Antibody replacements against an Hpt domain-containing protein

The target is an Hpt domain-containing protein from Tranquillimonas rosea, with the sequence: MNRASSQAQFDGQVSAIRDQFLAGLPDRILEMEALCVALRRAPDRGRIDQLGMHLHKIAGIAGSLGYARLGETARRADATVSQAPAEASAAALWHEIEAQVEQCLDDMEDALDALDRSA

The starting antibody Fv (H: marks heavy-chain residues, L: light-chain residues and no prefix the target's, each chain numbered sequentially) is: VH: QVQLQQWGAGLLKPSETLSLTCGVYGEFFRAPLDSWVRQPPGKRLEWIGEIFPTRISYYHPSLKSRVTISLDMSKNQFSLNLTSVTAADTAVYFCARIDVRRMNAFSPWGQGTLVTVSS VL: DIQMTQSPSFVSASVGDRVTITCRASQGDHDKLAWYQQKPGKAPKLVIYADNNLPSGVPSRFSGSGSGTEFTLTISSLQPEDFATYYCQHSYFTPSFGQGTKLEIK

Co-folded model of the target and the binder:
Amino acid sequence: MNRASSQAQFDGQVSAIRDQFLAGLPDRILEMEALCVALRRAPDRGRIDQLGMHLHKIAGIAGSLGYARLGETARRADATVSQAPAEASAAALWHEIEAQVEQCLDDMEDALDALDRSA
Amino acid sequence: QVQLQQWGAGLLKPSETLSLTCGVYGEFFRAPLDSWVRQPPGKRLEWIGEIFPTRISYYHPSLKSRVTISLDMSKNQFSLNLTSVTAADTAVYFCARIDVRRMNAFSPWGQGTLVTVSS
Amino acid sequence: DIQMTQSPSFVSASVGDRVTITCRASQGDHDKLAWYQQKPGKAPKLVIYADNNLPSGVPSRFSGSGSGTEFTLTISSLQPEDFATYYCQHSYFTPSFGQGTKLEIK
């Protein structure tokens, strides 16, 4: 196997992973927005932990796909949620991460908008 | 651009059920949170409740026992049922979209339906 | 529940004037306010969200400011189409609206 053939296979694998990530963004945005609505009505640690699961998944892959700000913002918010003690105030924790969650939502929307323009 | 258009009966007797429908038109790439808001003549706006396609629903505490908001995904429509109406329920009723990305601001709005509860 | 109180209840002003409308929340807890314009017989229209953000398509003469329990909407140079009733709204917990400020032509 030559270097050009190995590089083409690697590039194809990254492109396929990016396509799958982008295809999942509409549902992820919907689920995260539903959690934001609920948290604005009544802060709740269980729903914050559910947001944390989304943030963790984004943080694990977004940077390697070229979405650096999304990945870094998600990583910071994920760390805040995962490192919070069990007895932490849900209201305080939500207020701490809300802007970061909004930035992630904006960045995911921008990624979808860029896809629509290229189509 | 999303647009909302609403319809339903505007004249009711006490104890009847108010029933209004709102159609969602235009871009619906995401199924954002939709709501009902009412305005009694000469008074302030009052949020009634909201529904999200994930089946999360929230209602104003003072109306919760009488209100149901329903979603028909196949028609991109949502509805308001308010049971056991009285003269106090006389108002212009609006459907409105909750823009989660704008901190739950309401935009856009339906055209409004005057509902009068007669004696 | 958070009550919103607007002042003044009425403003009489001329085209070109600068107008400021105030909204006070009964409790301060990181509220994010929206402002709406409503003309007679029409639905409200969003003019400011999250205290100080201007939606696309809203003229730049509209601006918002404030924090804690006191918030303002400013129209820097009043135009004929700006005569309407304005409502503030907070979005945390049960959403609630102010009682309105009617802006009339002098």
């Amino acid at each position: 196997m030559n270097r050009a053939s190995s590089q083409a296979q690697f590039d194809g694998q990254v492109s396929a992973i990016r396509d799958q990530f982008l295809a999942g963004l509409p549902d992820r945005i919907l689920e995260m927005e539903a959690l934001c609505v609920a948290l604005r009505r009544a802060p709740d640690r269980g729903r914050i932990d559910q947001l944390g699961m989304h943030l963790h998944k984004i943080a694990g892959i977004a940077g390697s796909l070229g979405y650096a700000r999304l990945g870094e913002t998600a990583r910071r918010a994920d760390a805040t949620v995962s490192q919070a003690p069990a007895e932490a105030s849900a209201a305080a924790l939500w207020h701490e991460i809300e802007a970061q969650v909004e930035q992630c939502l904006d960045d995911m929307e921008d990624a979808l908008d860029a896809l629509d323009r290229s189509a | 651009q999303v647009q909302l258009q609403q319809w339903g009966a505007g004249l009711l007797k006490p104890s009847e059920t108010l029933s209004l429908t709102c159609g969602v038109y235009g871009e619906f790439f995401r199924a954002p949170l939709d709501s009902w808001v009412r305005q009694p003549p000469g008074k302030r706006l009052e949020w009634i409740g909201e529904i999200f396609p994930t089946r999360i629903s929230y209602y104003h505490p003072s109306l919760k026992s009488r209100v149901t908001i329903s979603l028909d995904m196949s028609k991109n429509q949502f509805s308001l049922n308010l049971t056991s109406v009285t003269a106090a329920d006389t108002a212009v009723y609006f459907c409105a979209r909750i823009d989660v990305r704008r901190m739950n601001a309401f935009s856009p709005w339906g055209q409004g339906t005057l509902v009068t509860v007669s004696s | 529940d958070i009550q919103m109180t607007q002042s003044p209840s009425f403003v009489s002003a001329s085209v070109g004037d600068r107008v400021t409308i105030t909204c006070r929340a009964s409790q301060g807890d990181h509220d994010k306010l929206a402002w709406y314009q409503q003309k007679p017989g029409k639905a409200p229209k969003l003019v400011i969200y999250a205290d100080n953000n201007l939606p696309s398509g809203v003229p730049s003469r509209f601006s918002g400011s404030g924090s804690g329990t006191e918030f303002t909407l400013t129209i820097s140079s009043l135009q004929p189409e700006d005569f309407a009733t304005y409502y503030c709204q907070h979005s945390y917990f049960t959403p609630s609206f102010g009682q309105g400020t009617k802006l009339e032509i002098k």

Every structure and binding effect described here is computed rather than measured.

1. Is H:Y58->F deleterious to binding of the target? No; it is predicted to be advantageous. In CDR-H2, the tyrosine packs against target R41, while phenylalanine lies against both R41 and A38. Removing the hydroxyl may let the ring settle better against the methyl group of A38 and the aliphatic stem of R41. Elsewhere, H:E50 gains packing on R41 and L:Y92 a hydrogen bond to R40, although H:R101 loses one to the L105 backbone. This variant becomes the current lead.

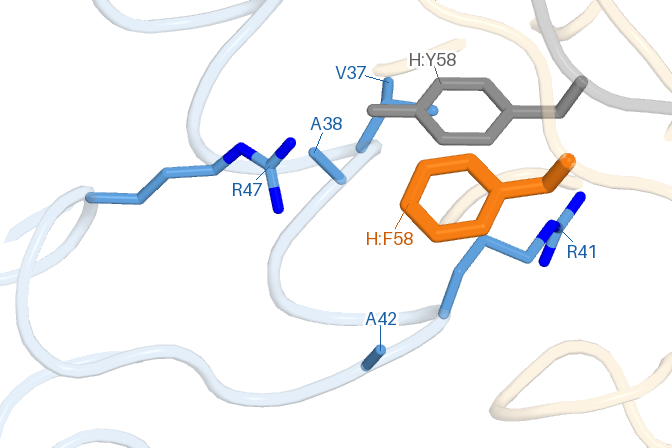
H:Y58->F near target V37, A38 and R41, with the old side chain gray, the new one orange and target residues blue. In every panel, a dashed line is a polar contact in that particular model; some don't hold up in repeat predictions, and the text doesn't count them.

2. Is it true that L:Y92->E would leave binding unaffected? Yes, predicted binding is essentially unaffected. The CDR-L3 tyrosine packs against and hydrogen-bonds to target R40 and E98, whereas glutamate only grazes R40. Meanwhile L:K32 gains packing on R40 and a salt bridge to E98, which may make up the difference. The current lead keeps its tyrosine.

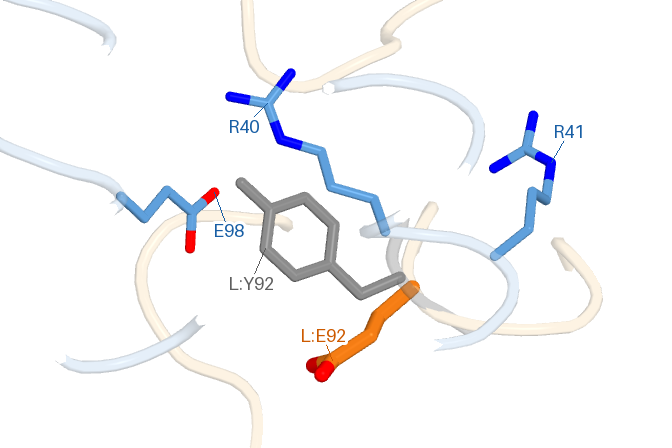
L:Y92->E beside target R40, R41 and E98.

3. Gain, loss or no change from H:E50->A? A large predicted loss. This CDR-H2 glutamate packs against target R41 and forms a salt bridge with it. Alanine has neither the reach nor the charge to do so, and the variant cannot be placed on the target with confidence. Pairing with R41 therefore seems central to the interface, and H:E50 stays.

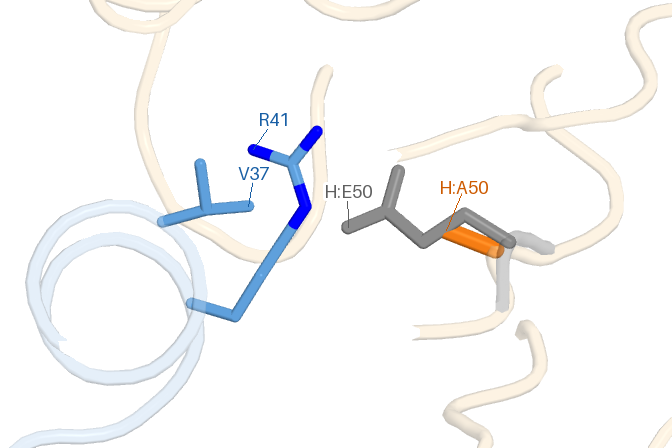
H:E50->A near target V37 and R41, with the variant laid onto the earlier design's pose.

4. Is the variant combining H:F52->S, H:I98->V and H:N104->L a stronger binder than the current lead? No, it is predicted to be weaker. In CDR-H2, H:F52 covers target V37 and A38, but serine only brushes A34. In CDR-H3, H:I98 rests on V37, while the shorter valine just grazes R41. Leucine keeps the packing of H:N104 on V37 and R40 but cannot make its hydrogen bond to R40, and the H:V100 backbone loses its bond to R40 too. Thinner cover over V37 and poorer bonding to R40 are both plausible causes, but the replacements cannot be judged separately. None is kept.

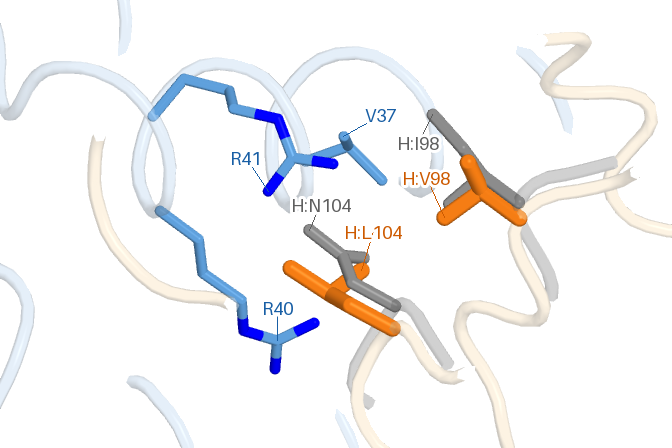
H:N104->L and H:I98->V near target V37, R40 and R41.

5. Would you expect H:N104->T to destabilise the complex? No, the complex is predicted to be stabilised. Threonine gives up the asparagine's packing on target V37 and R40 and its hydrogen bond to R40, and makes no lasting contact of its own. The pose shifts, however: H:F52 leaves A38 and gains target L30 and E33, and H:P53 also reaches L30. The benefit may come from this reseating of CDR-H2, despite the loss of the H:R30 salt bridge to E33 and of H:E50 packing on R41. The variant becomes the current lead.

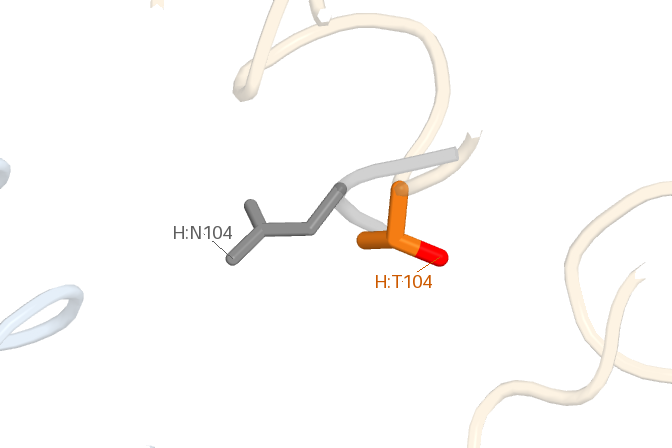
H:N104->T, with the old binder laid onto the new pose and no target residue close enough to draw.

6. Is L:D29->R deleterious to binding? No, it is predicted to be neutral. The CDR-L1 aspartate hardly reaches target H95. Arginine packs against H95, hydrogen-bonds to it and forms a salt bridge with E98, so the contacts alone would suggest a gain. Perhaps they only repay the cost of immobilising a long side chain and stripping away its water. The replacement is not carried forward.

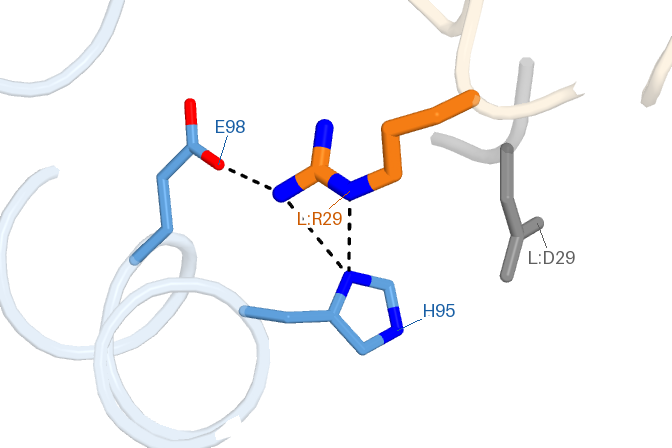
L:D29->R beside target H95 and E98.

7. Is it true that H:P53->L, H:V100->I and H:R102->K together would leave binding unaffected? No, predicted binding rises. In CDR-H2, leucine packs on target L30, as proline did. In CDR-H3, isoleucine keeps the valine's contact with E33 and extends to V37, while neither arginine nor lysine at H:102 holds a steady contact. H:E50 also regains its packing on R41, and L:F93 reaches P43. Fuller hydrophobic packing is a reasonable explanation, though no single replacement can be credited. All three enter the current lead.

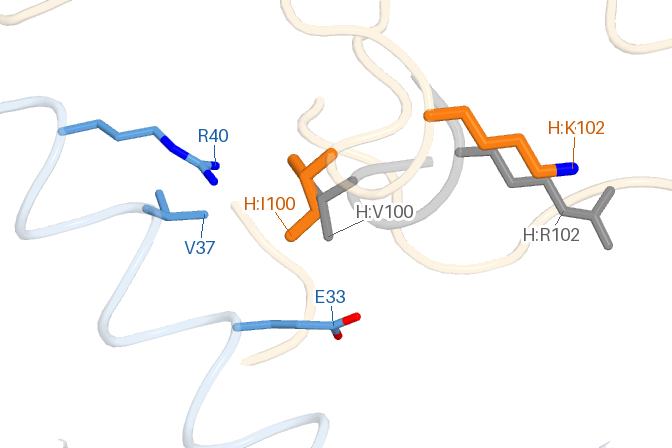
H:V100->I and H:R102->K, shown with target E33, V37 and R40.

8. Gain, loss or no change from H:F58->L? A large predicted loss. The phenylalanine now spans target V37, A38 and R41, and leucine retains only R41. Its neighbours suffer too, with H:E50 losing its packing on R41 and H:F52 its packing on V37. Together with trial 1, this suggests that the site needs the broad face of an aromatic ring as well as hydrophobicity. H:F58 stays.

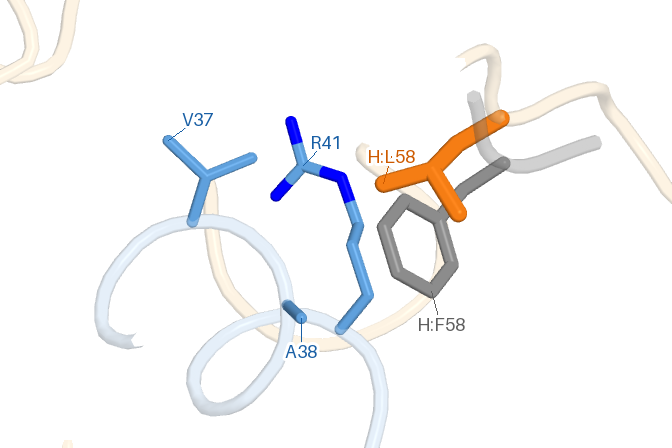
H:F58->L against target V37, A38 and R41.

9. Is the H:R101->L variant a stronger binder than the current lead? No, it is predicted to be weaker. This CDR-H3 arginine packs on target L105 and lies among E33, D106 and E109, forming salt bridges with each. Leucine preserves only the L105 contact. The H:I100 backbone gains a hydrogen bond to R40, but that apparently cannot compensate for leaving the acidic cluster without its positive partner. The arginine is retained.

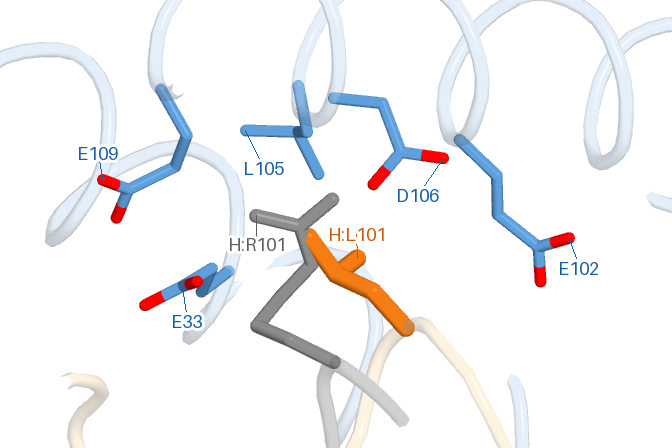
H:R101->L among target E33, L105, D106 and E109.

10. Would you expect L:Y92->N to destabilise the complex? No, its predicted stability stays about the same. The tyrosine packs on target R40 and E98 and hydrogen-bonds to E98, while asparagine makes only glancing contact with R40 and R41. As in trial 2, losing the ring costs little, so this side chain probably contributes less than its contacts suggest. The current lead is unchanged.

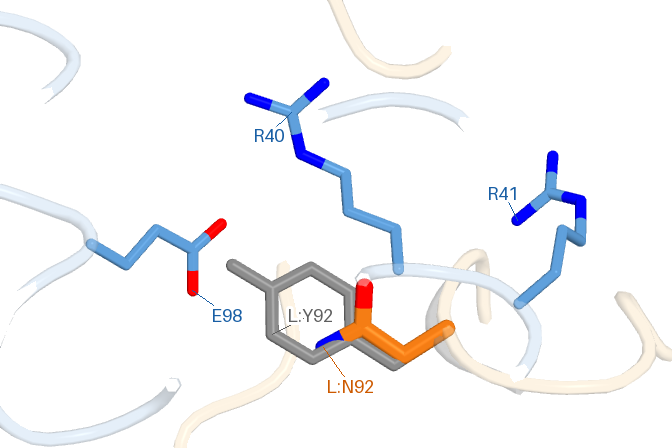
L:Y92->N near target R40, R41 and E98.

11. Is the combination of H:L53->P, L:Y92->F and L:P95->A deleterious to binding? Yes, it is predicted to be strongly deleterious. The restored proline at H:53 still packs on target L30. In CDR-L3, phenylalanine loses the tyrosine's contacts with R40 and E98 and only skims R41, and alanine scarcely meets R41 where L:P95 packed against it. H:E50 packing on R41 and L:F93 packing on P43 also disappear. Since L:92 tolerates other replacements, losing L:P95 is a plausible cause, but this trial does not isolate it. All three are dropped.

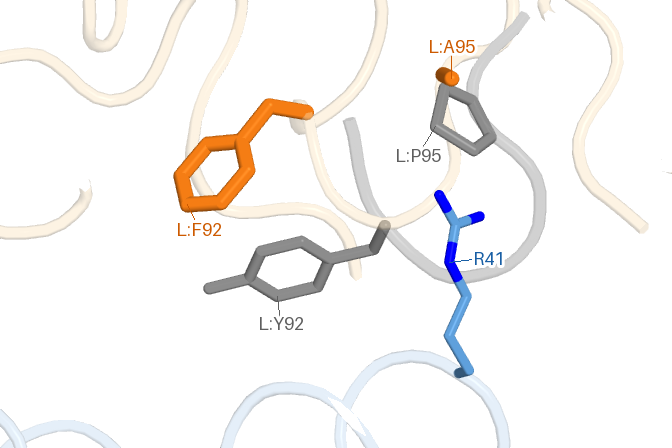
L:Y92->F and L:P95->A near target R41, with the old binder laid onto the new pose.

12. Is it true that L:P95->E would leave binding unaffected? No, predicted binding drops sharply. Glutamate packs on target R41, as proline does, and even adds a salt bridge, while L:F93 also gains contact with R41. Yet the L:S91 backbone loses its hydrogen bond to R41, and L:Y92 loses its packing on R40 and its bond to E98. Proline restricts the backbone and may hold CDR-L3 in a shape that fits the target, which would agree with trial 11. L:P95 stays.

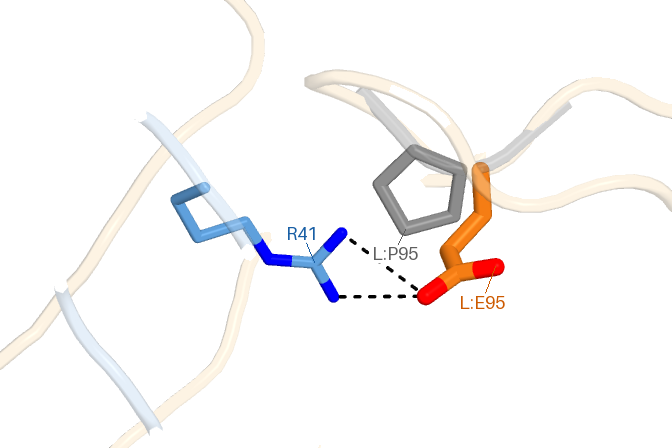
L:P95->E beside target R41.

13. Gain, loss or no change from H:R101->T? A large predicted loss. Threonine forfeits the arginine's salt bridges to target E33, D106 and E109 and its packing on L105, leaving only a faint touch on E33. Leucine, which at least reached L105, did less harm in trial 9, so both the charge and the long aliphatic stem of arginine appear useful. H:R101 remains in the current lead.

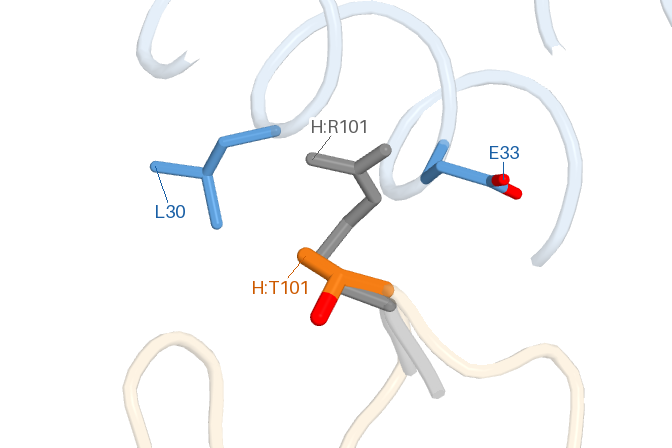
H:R101->T near target L30 and E33, with the old binder laid onto the new pose.

14. Is the H:F52->W variant a stronger binder than the current lead? No, it is predicted to be much weaker. Tryptophan packs on the same target residues as phenylalanine, namely L30, E33, A34 and V37, and the only contact lost is that of L:Y92 packing on R40. The contacts do not explain so large a drop, although the bigger ring may fit awkwardly against the helix. H:F52 is kept.

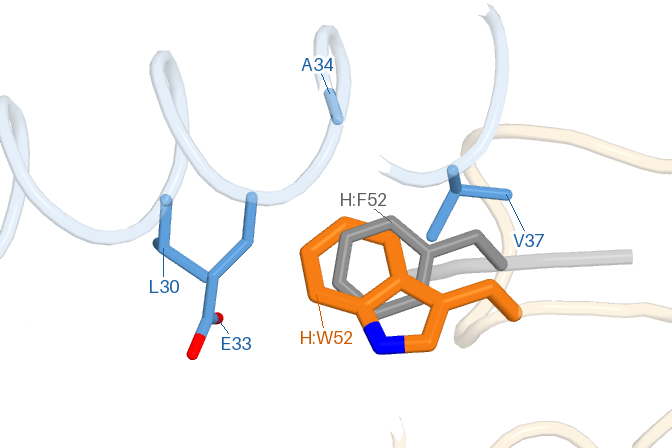
H:F52->W against target L30, E33, A34 and V37.

15. Would you expect H:R30->K to destabilise the complex? No, its predicted stability is about the same. The CDR-H1 arginine packs on target E109 and forms a salt bridge with it. Lysine gives up the packing but pairs with both E109 and D113, so either positive side chain seems to suit this acidic stretch. The current lead keeps arginine.

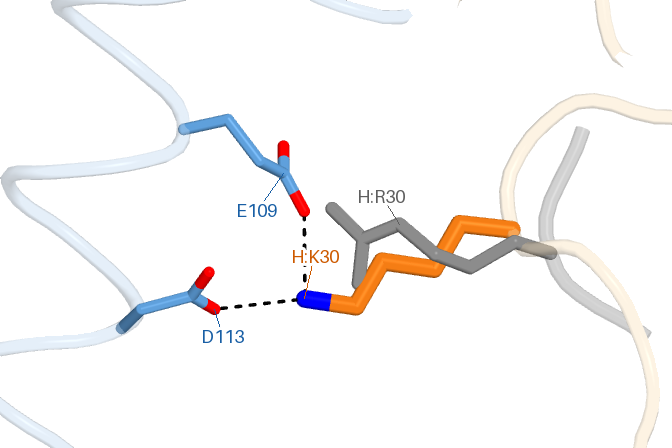
H:R30->K beside target E109 and D113.

The best design overall is the lead from trial 7, which carries H:P53->L, H:Y58->F, H:V100->I, H:R102->K and H:N104->T with the light chain unchanged. It has a confidently modelled interface and is predicted to bind far better than the starting antibody.

Its sequence is: VH: QVQLQQWGAGLLKPSETLSLTCGVYGEFFRAPLDSWVRQPPGKRLEWIGEIFLTRISFYHPSLKSRVTISLDMSKNQFSLNLTSVTAADTAVYFCARIDIRKMTAFSPWGQGTLVTVSS VL: DIQMTQSPSFVSASVGDRVTITCRASQGDHDKLAWYQQKPGKAPKLVIYADNNLPSGVPSRFSGSGSGTEFTLTISSLQPEDFATYYCQHSYFTPSFGQGTKLEIK

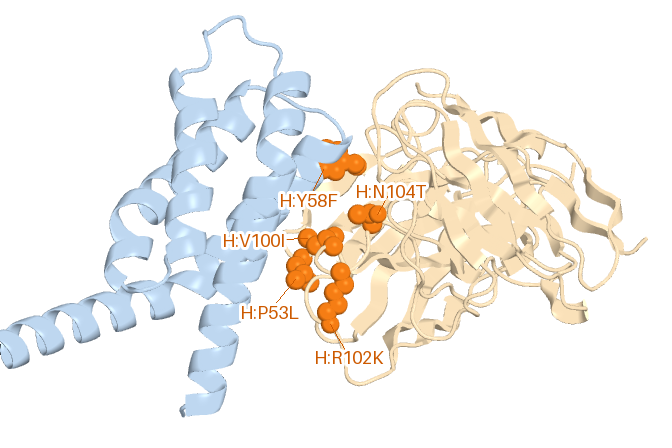
The whole final complex, with the target pale blue, the binder pale orange and the side chains that differ from the start as orange spheres.

For this target, the predictions favor close hydrophobic cover over the helical face formed by L30, A34, V37 and A38. Phenylalanine is the best side chain tried at both H:52 and H:58, with H:L53 and H:I100 packing nearby, although those two were only introduced as part of a group. At H:104, threonine is favored over asparagine, apparently for the pose it permits.

The predictions also favor matching the target's charges at particular sites. Target R41 is best served by the H:E50 salt bridge, packing from H:F58 and L:P95, and a CDR-L3 shape that lets the backbone hydrogen-bond to both R41 and R40. The acidic cluster of E33, D106 and E109 calls for a long, positive side chain, supplied by H:R101, while H:30 can be arginine or lysine. L:29 and L:92 tolerate the single replacements tried but gain nothing from them. The predictions argue against removing the charge at H:50 or H:101, enlarging the ring at H:52, losing the ring at H:58, or trading away the proline at L:95, even for an extra salt bridge.